The target is the addiction module toxin RelE from Spirochaetota.

Target sequence: MPTFEKQWKEANLSDDDLKDLEVFLCEHPEAGDLIQGTGGLRKLRWSIPGKGKSGGIRTLYVDFAAYEQIHMITCFRKANKESLSKAEKQSIKSLIDQIKDNLRKKRSSK

Starting nanobody, numbered sequentially along its chain: QVQLVETGGGLVQPGGSLRLSCTASGFSIIDFPMTWYRQAPGKQRELVAVINDSARYINYTDSVRGRFTISRDNTKNMVYLQMNSLKPEDTAVYYCNVGSSSSWGQGTQVTVSS

Co-folded model of the target and the binder:
Amino acid sequence: MPTFEKQWKEANLSDDDLKDLEVFLCEHPEAGDLIQGTGGLRKLRWSIPGKGKSGGIRTLYVDFAAYEQIHMITCFRKANKESLSKAEKQSIKSLIDQIKDNLRKKRSSK
Amino acid sequence: QVQLVETGGGLVQPGGSLRLSCTASGFSIIDFPMTWYRQAPGKQRELVAVINDSARYINYTDSVRGRFTISRDNTKNMVYLQMNSLKPEDTAVYYCNVGSSSSWGQGTQVTVSS
């Protein structure tokens, strides 16, 4: 899975553009729609007013509320991808499960 | 040119109602979460309400929950804030925003006074 940062740059969006999204998600971690079958992945449509092309960007993230962390998983332009495939959802679920496991181990070892 | 214009403010008595409108131009709101903020004199700007792009996520700051209702009309490119049971503490300049962008309009003044 390409990283969020790589996909964000490929969508011609800057670090400053990302700052606004990060502030919003910190304030509204449940604003994204839950994607079934992923163990907590949320999708939020985003765009920068006045910046470029038609179509928004889909941002995909997980809110690990028990650990006070939001993980930005990936993003893609609406024009390039409408939804996740069943295989992609399963792959993301495995990733999310691994992140949860790592967070649990960190908490246990302190 | 991207603009957000707030209207509908005014002077009302405690217990009264107002409906604020936010008109967007230069972009379509359909792809964005939209928010209302307010700023009282001498205070920091604070969140009032948020509605996501699909309208399936709606949230409010605790002091207005149950009294205010955010909604959107994507065909008119507008966002609304219905304010009921207004209190003096609701007195502020109200701003709409796209996501949490740093671009603000002039806002609309709401004054609740007996």

All structures and binding changes described here are computational predictions, not experimental observations.

## Step 1: Positions 31, 99 and 100

Q: What do D31T in CDR1 and G99R and S100L in CDR3 do to the starting nanobody?

A: The modelled interaction gets weaker, so the start remains the parent sequence. The mutations remove Asp31's salt bridge to target Arg45 and the Ser100 hydroxyl that bonds to the target backbone, while adding bulk near target Phe24 and Trp46. Any of these could contribute, but the variant cannot be placed reliably.

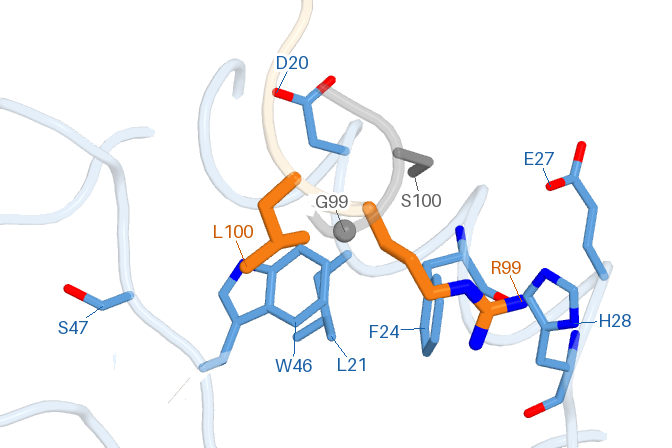
S100L and G99R overlaid on the parent pose near target Asp20, Phe24 and Trp46, with old side chains gray, new ones orange and target residues blue. Here and below, any dashes link polar atoms that lie close in one sampled model; the description keeps to bonds found in a majority of the models.

## Step 2: Positions 31, 32 and 56

Q: What follows from D31N and F32L in CDR1, with R56S in CDR2?

A: The modelled interaction becomes much stronger, and this variant is the new parent sequence. Asn31 gives up the salt bridge to target Arg45, but forms backbone-to-backbone hydrogen bonds with target Trp46 and Ser47 and bonds to the Gly55 backbone. Leu32 keeps phenylalanine's contacts with target Ser47 and Pro49, exchanging Ile48 for Trp46. Ser56 meets target Asp33 with a hydrogen bond in place of a salt bridge.

Elsewhere, binder Asn52 and Ser54 lose their bonds to Asp33, and binder Ser100 trades its bond to the target's Asp20 backbone for one to Glu27. The backbone pairing plausibly outweighs the lost charge pairs, though no single mutation can take the credit.

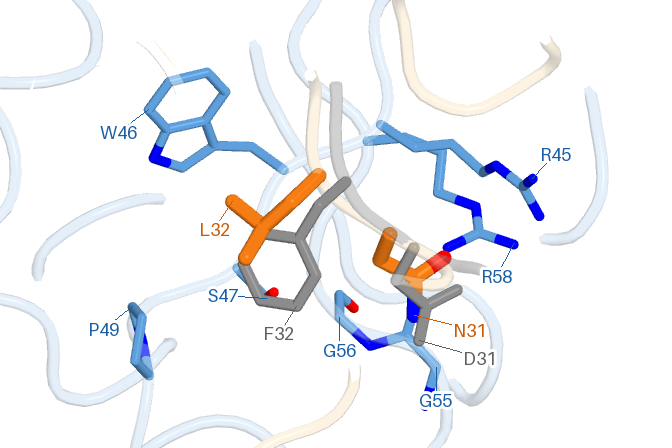
D31N and F32L beside target Arg45, Trp46, Ser47, Pro49 and Gly55.

## Step 3: Positions 28, 30 and 52

Q: How does the binder fare with S28V and I30T in CDR1 and N52I in CDR2?

A: Its modelled interaction is far weaker, and the parent sequence stays. Ser28 and Ile30 only graze the target, whereas Asn52 hydrogen-bonds to the backbone of target Ala31. Isoleucine's side chain cannot make that bond, which makes N52I a reasonable but unproven suspect.

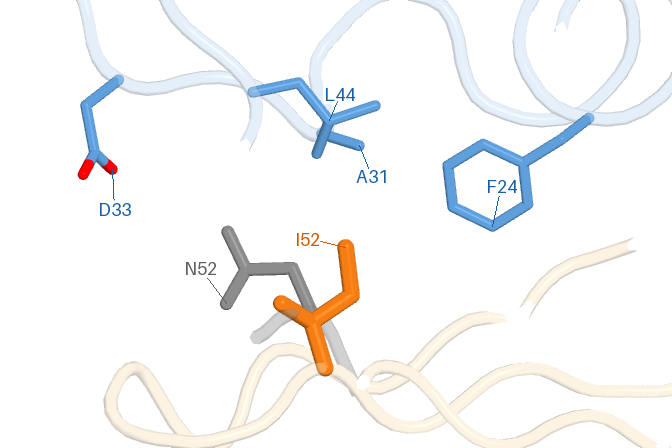
N52I near target Phe24, Ala31, Asp33 and Leu44.

## Step 4: Positions 57, 99 and 100

Q: What happens when Y57F in CDR2 accompanies G99K and S100N?

A: The predicted interaction weakens sharply, so none is kept. In the parent sequence, Tyr57 rests against target Glu30 and Ala31, while Ser100 contacts target Val23 and Phe24 and bonds to Glu27. Phenylalanine preserves the ring, so crowding by lysine at the former glycine may matter more, although the new contacts are uncertain.

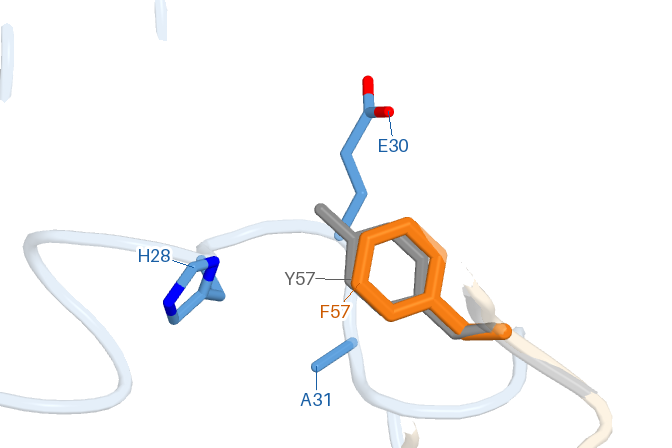
Y57F superimposed on the parent pose beside target His28, Glu30 and Ala31.

## Step 5: Position 27

Q: What does F27V in CDR1 do on its own?

A: It makes the modelled interaction much weaker and is dropped. Binder Phe27 lies against Pro49 in a target loop. Aromatic rings pair well with proline, and valine is probably too short to supply that contact or to support CDR1 in the same way.

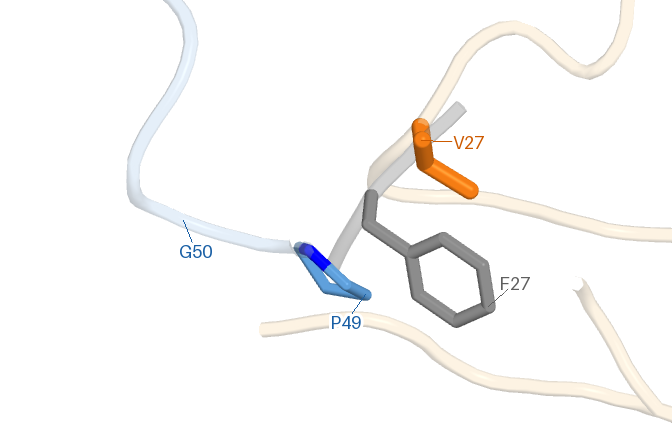
F27V next to target Pro49 and Gly50.

## Step 6: Positions 27, 31 and 52

Q: What is the effect of combining F27W, N31F and N52D?

A: The computed interaction is far weaker, leaving the parent sequence in place. Tryptophan enlarges the ring beside target Pro49, and phenylalanine may disturb the close approach of binder residue 31 to the target backbone. Asp52 also lacks the amide hydrogen-bond donor that asparagine offers target Ala31. These effects cannot be separated here.

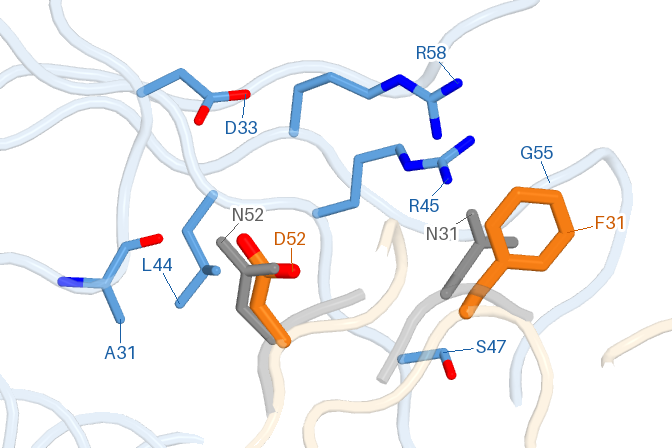
N31F and N52D laid over the parent pose near target Ala31, Asp33, Arg45 and Ser47.

## Step 7: Position 50

Q: How does V50N in CDR2 affect the design?

A: The modelled interaction gets much weaker, and valine stays. Binder Val50 nestles against target Phe24 and His28. Asparagine is similar in size but polar, so the likely cost is burying an amide against rings that suit a hydrophobic partner.

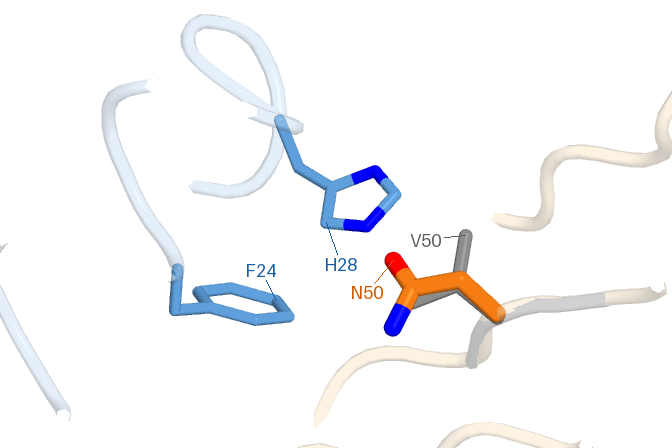
V50N overlaid on the parent pose beside target Phe24 and His28.

## Step 8: Position 102

Q: What comes of S102P in CDR3?

A: The modelled interaction gets stronger, and Pro102 joins the parent sequence. Ser102 only brushes target Asp20, and proline has no consistent target contact, but binder framework residue Trp104 now meets target Pro49. The benefit may be indirect, with proline restricting CDR3 to a shape that brings the tryptophan into place.

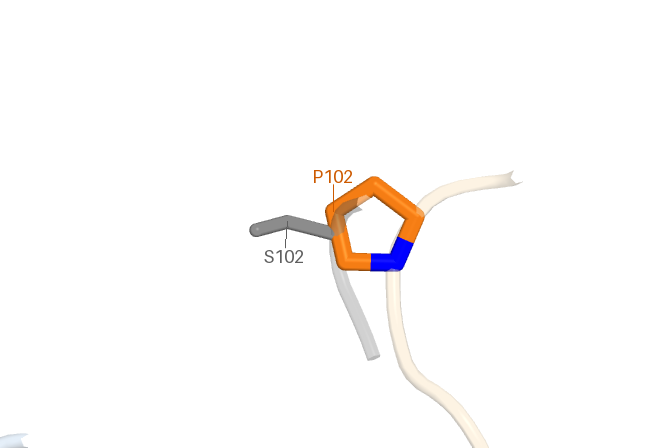
S102P, with no target residue close enough to be drawn.

## Step 9: Position 53

Q: What happens with D53G in CDR2?

A: A much weaker modelled interaction results, and the mutation is discarded. Binder Asp53 both lies against target Arg45 and forms a salt bridge with it. Glycine removes the side chain and may also loosen the loop, either of which could explain the loss.

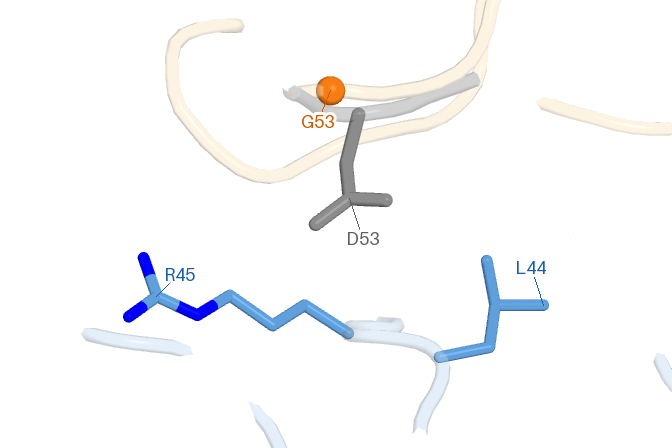
D53G beside target Leu44 and Arg45.

## Step 10: Positions 28 and 53

Q: How do S28T and D53E fare together?

A: They strengthen the modelled interaction, and both enter the parent sequence. Thr28, like serine, only skims target Ser47. Glu53 loses aspartate's salt bridge but stays against target Arg45, bonds to its backbone and also reaches Leu44. The longer side chain seems the likelier source of the gain, though it is not tested alone.

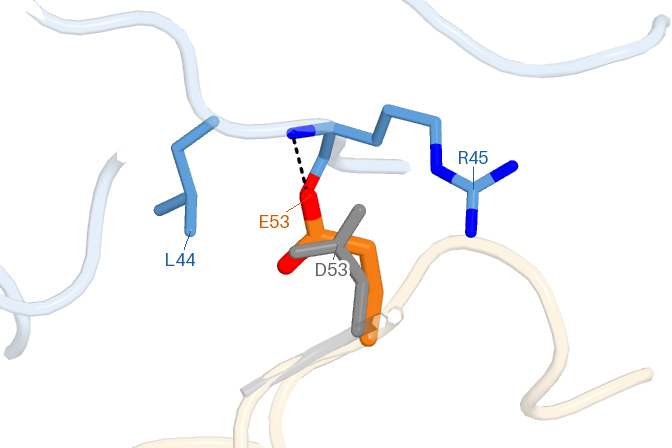
D53E beside target Leu44 and Arg45.

## Step 11: Positions 27, 53 and 99

Q: What results from F27Y, E53D and G99L?

A: The predicted interaction becomes far weaker, so the parent sequence is retained. E53D shortens the side chain that reaches target Leu44, yet aspartate is tolerated in earlier parents and seems unlikely to explain everything. A new hydroxyl near target Pro49, or leucine's bulk near target Phe24 and Trp46, may add to the loss.

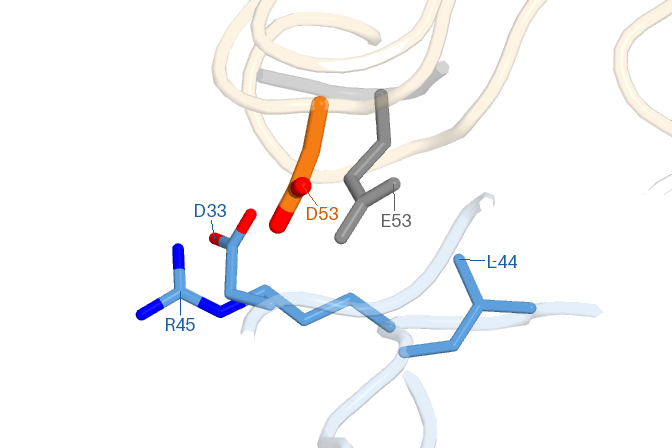
E53D near target Asp33, Leu44 and Arg45.

## Step 12: Position 57

Q: What does Y57M do by itself?

A: It greatly weakens the modelled interaction and is not kept. Binder Tyr57 presents a broad, rigid ring to target Glu30 and Ala31. Flexible methionine probably covers this stretch of loop less well, although the variant has no dependable placement to confirm that.

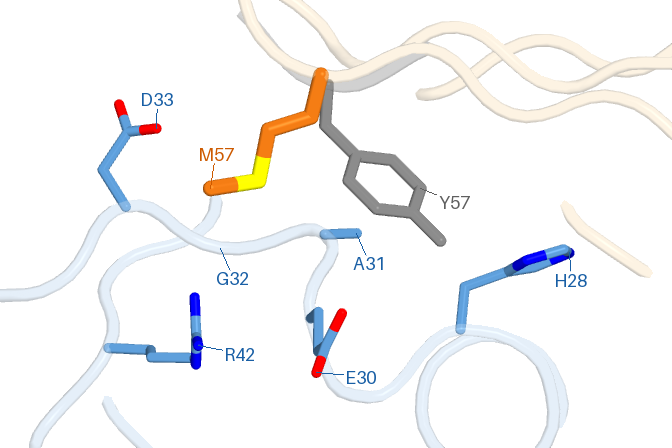
Y57M superimposed on the parent pose near target His28, Glu30, Ala31 and Asp33.

## Step 13: Positions 52 and 54

Q: How does the design respond to N52V and S54Y in CDR2?

A: The computed interaction is much weaker, and neither is carried forward. Valine removes the amide with which binder Asn52 can bond to target Ala31. Tyrosine puts a large ring where Ser54 only lightly contacts target Asp33 and Arg45. Lost bonding, crowding or both may be responsible.

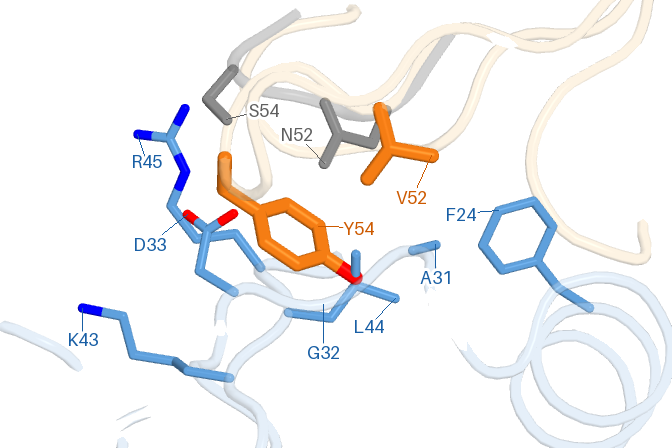
S54Y and N52V laid over the parent pose near target Ala31, Asp33 and Arg45.

## Step 14: Positions 31, 33 and 52

Q: What do N31D, P33A and N52D do together?

A: They leave the modelled interaction far weaker, and the parent sequence stands. Binder Pro33 in CDR1 fits against target Phe24, Leu44 and Trp46, a hydrophobic patch that alanine would cover less fully. The aspartates also introduce charge where neutral asparagines bond to the target backbone, so several causes are plausible.

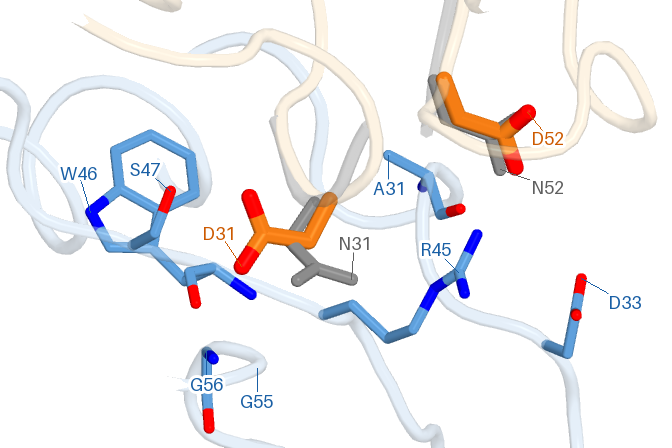
N31D and N52D overlaid on the parent pose near target Ala31, Trp46, Ser47 and Gly55.

## Step 15: Positions 32, 50 and 100

Q: What is the outcome of L32M, V50N and S100M?

A: The modelled interaction weakens greatly, and all are dropped. V50N alone caused a large loss in step 7 and may suffice here. Met100 also lacks the hydroxyl that bonds to target Glu27, while the effect of Met32 beside target Trp46, Ser47 and Pro49 is unresolved.

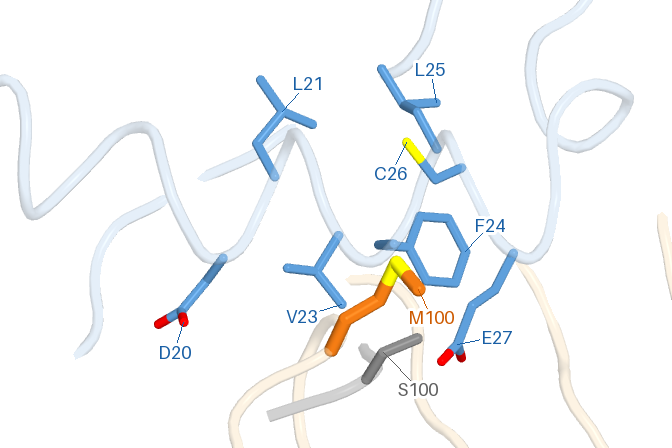
S100M superimposed on the parent pose near target Val23, Phe24 and Glu27.

## Step 16: Positions 50 and 53

Q: What follows from V50L with E53Y?

A: The predicted interaction is much weaker, so the parent sequence is unchanged. Leucine remains hydrophobic but may be too large for valine's place against target Phe24 and His28. Tyrosine may not reproduce glutamate's fit along target Leu44 and Arg45. Neither can be blamed individually.

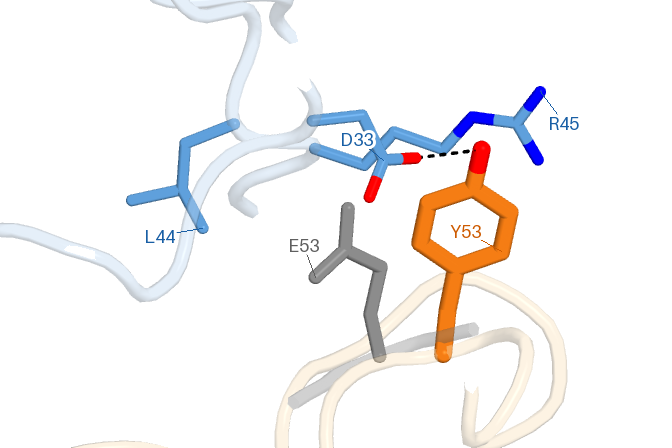
E53Y near target Asp33, Leu44 and Arg45.

## Step 17: Positions 57, 99 and 100

Q: How does the binder fare with Y57V, G99S and S100Y?

A: The modelled interaction gets far weaker, and the variant is set aside. Valine removes the ring lying on target Glu30 and Ala31. The CDR3 mutations add bulk near target Phe24 and may break the bond to Glu27, but the variant's own contacts cannot be established.

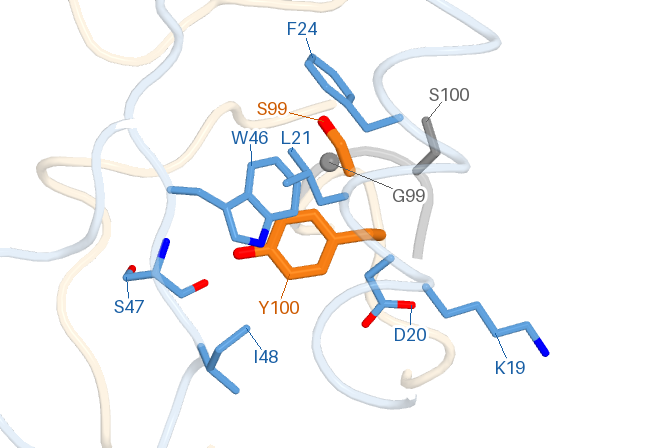
S100Y and G99S laid over the parent pose near target Asp20, Phe24 and Trp46.

## What the predictions favor

The best design carries S28T, D31N, F32L, D53E, R56S and S102P. Its interface is confidently predicted, and its modelled interaction is much stronger than that of the start.

Final sequence: QVQLVETGGGLVQPGGSLRLSCTASGFTIINLPMTWYRQAPGKQRELVAVINESASYINYTDSVRGRFTISRDNTKNMVYLQMNSLKPEDTAVYYCNVGSSPSWGQGTQVTVSS

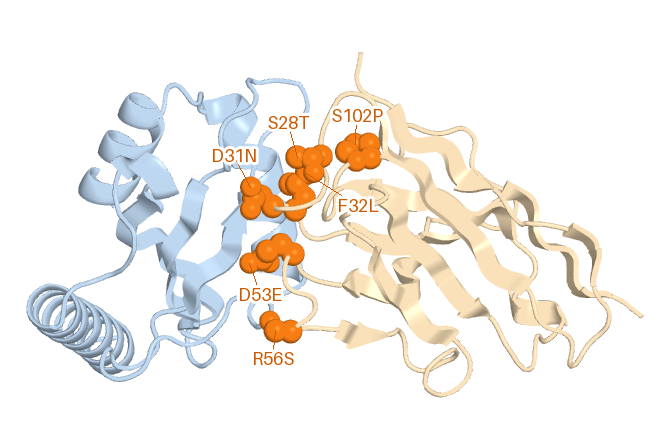
The whole final complex, with the target pale blue, the binder pale orange and side chains that differ from the start as orange spheres.

The predictions favor a binder that surrounds target Pro49 with nonpolar side chains, here Val2, Phe27, Leu32, Val98 and Trp104. Binder Pro33 and Val50 cover the surface around target Phe24, binder Leu47 meets target His28, and an aromatic Tyr57 rests on target Glu30 and Ala31. Proline at binder position 102 appears to help indirectly.

For polar contacts, the favored design uses hydrogen bonds where the start had salt bridges. Binder Asn31, Asn52 and the long side chain of Glu53 engage the target backbone. Hydroxyl-bearing residues suit the target's acids, with binder Ser56 bonding to Asp33, and binder Tyr37 and Ser100 to Glu27.

The clearest mutations to avoid are F27V, V50N, D53G and Y57M, each of which sharply weakens predicted binding alone. Replacing binder Asn52, Gly99 or Ser100 also always accompanies a loss, but only in combinations, so the case for keeping an amide at 52 and small residues at 99 and 100 is less certain.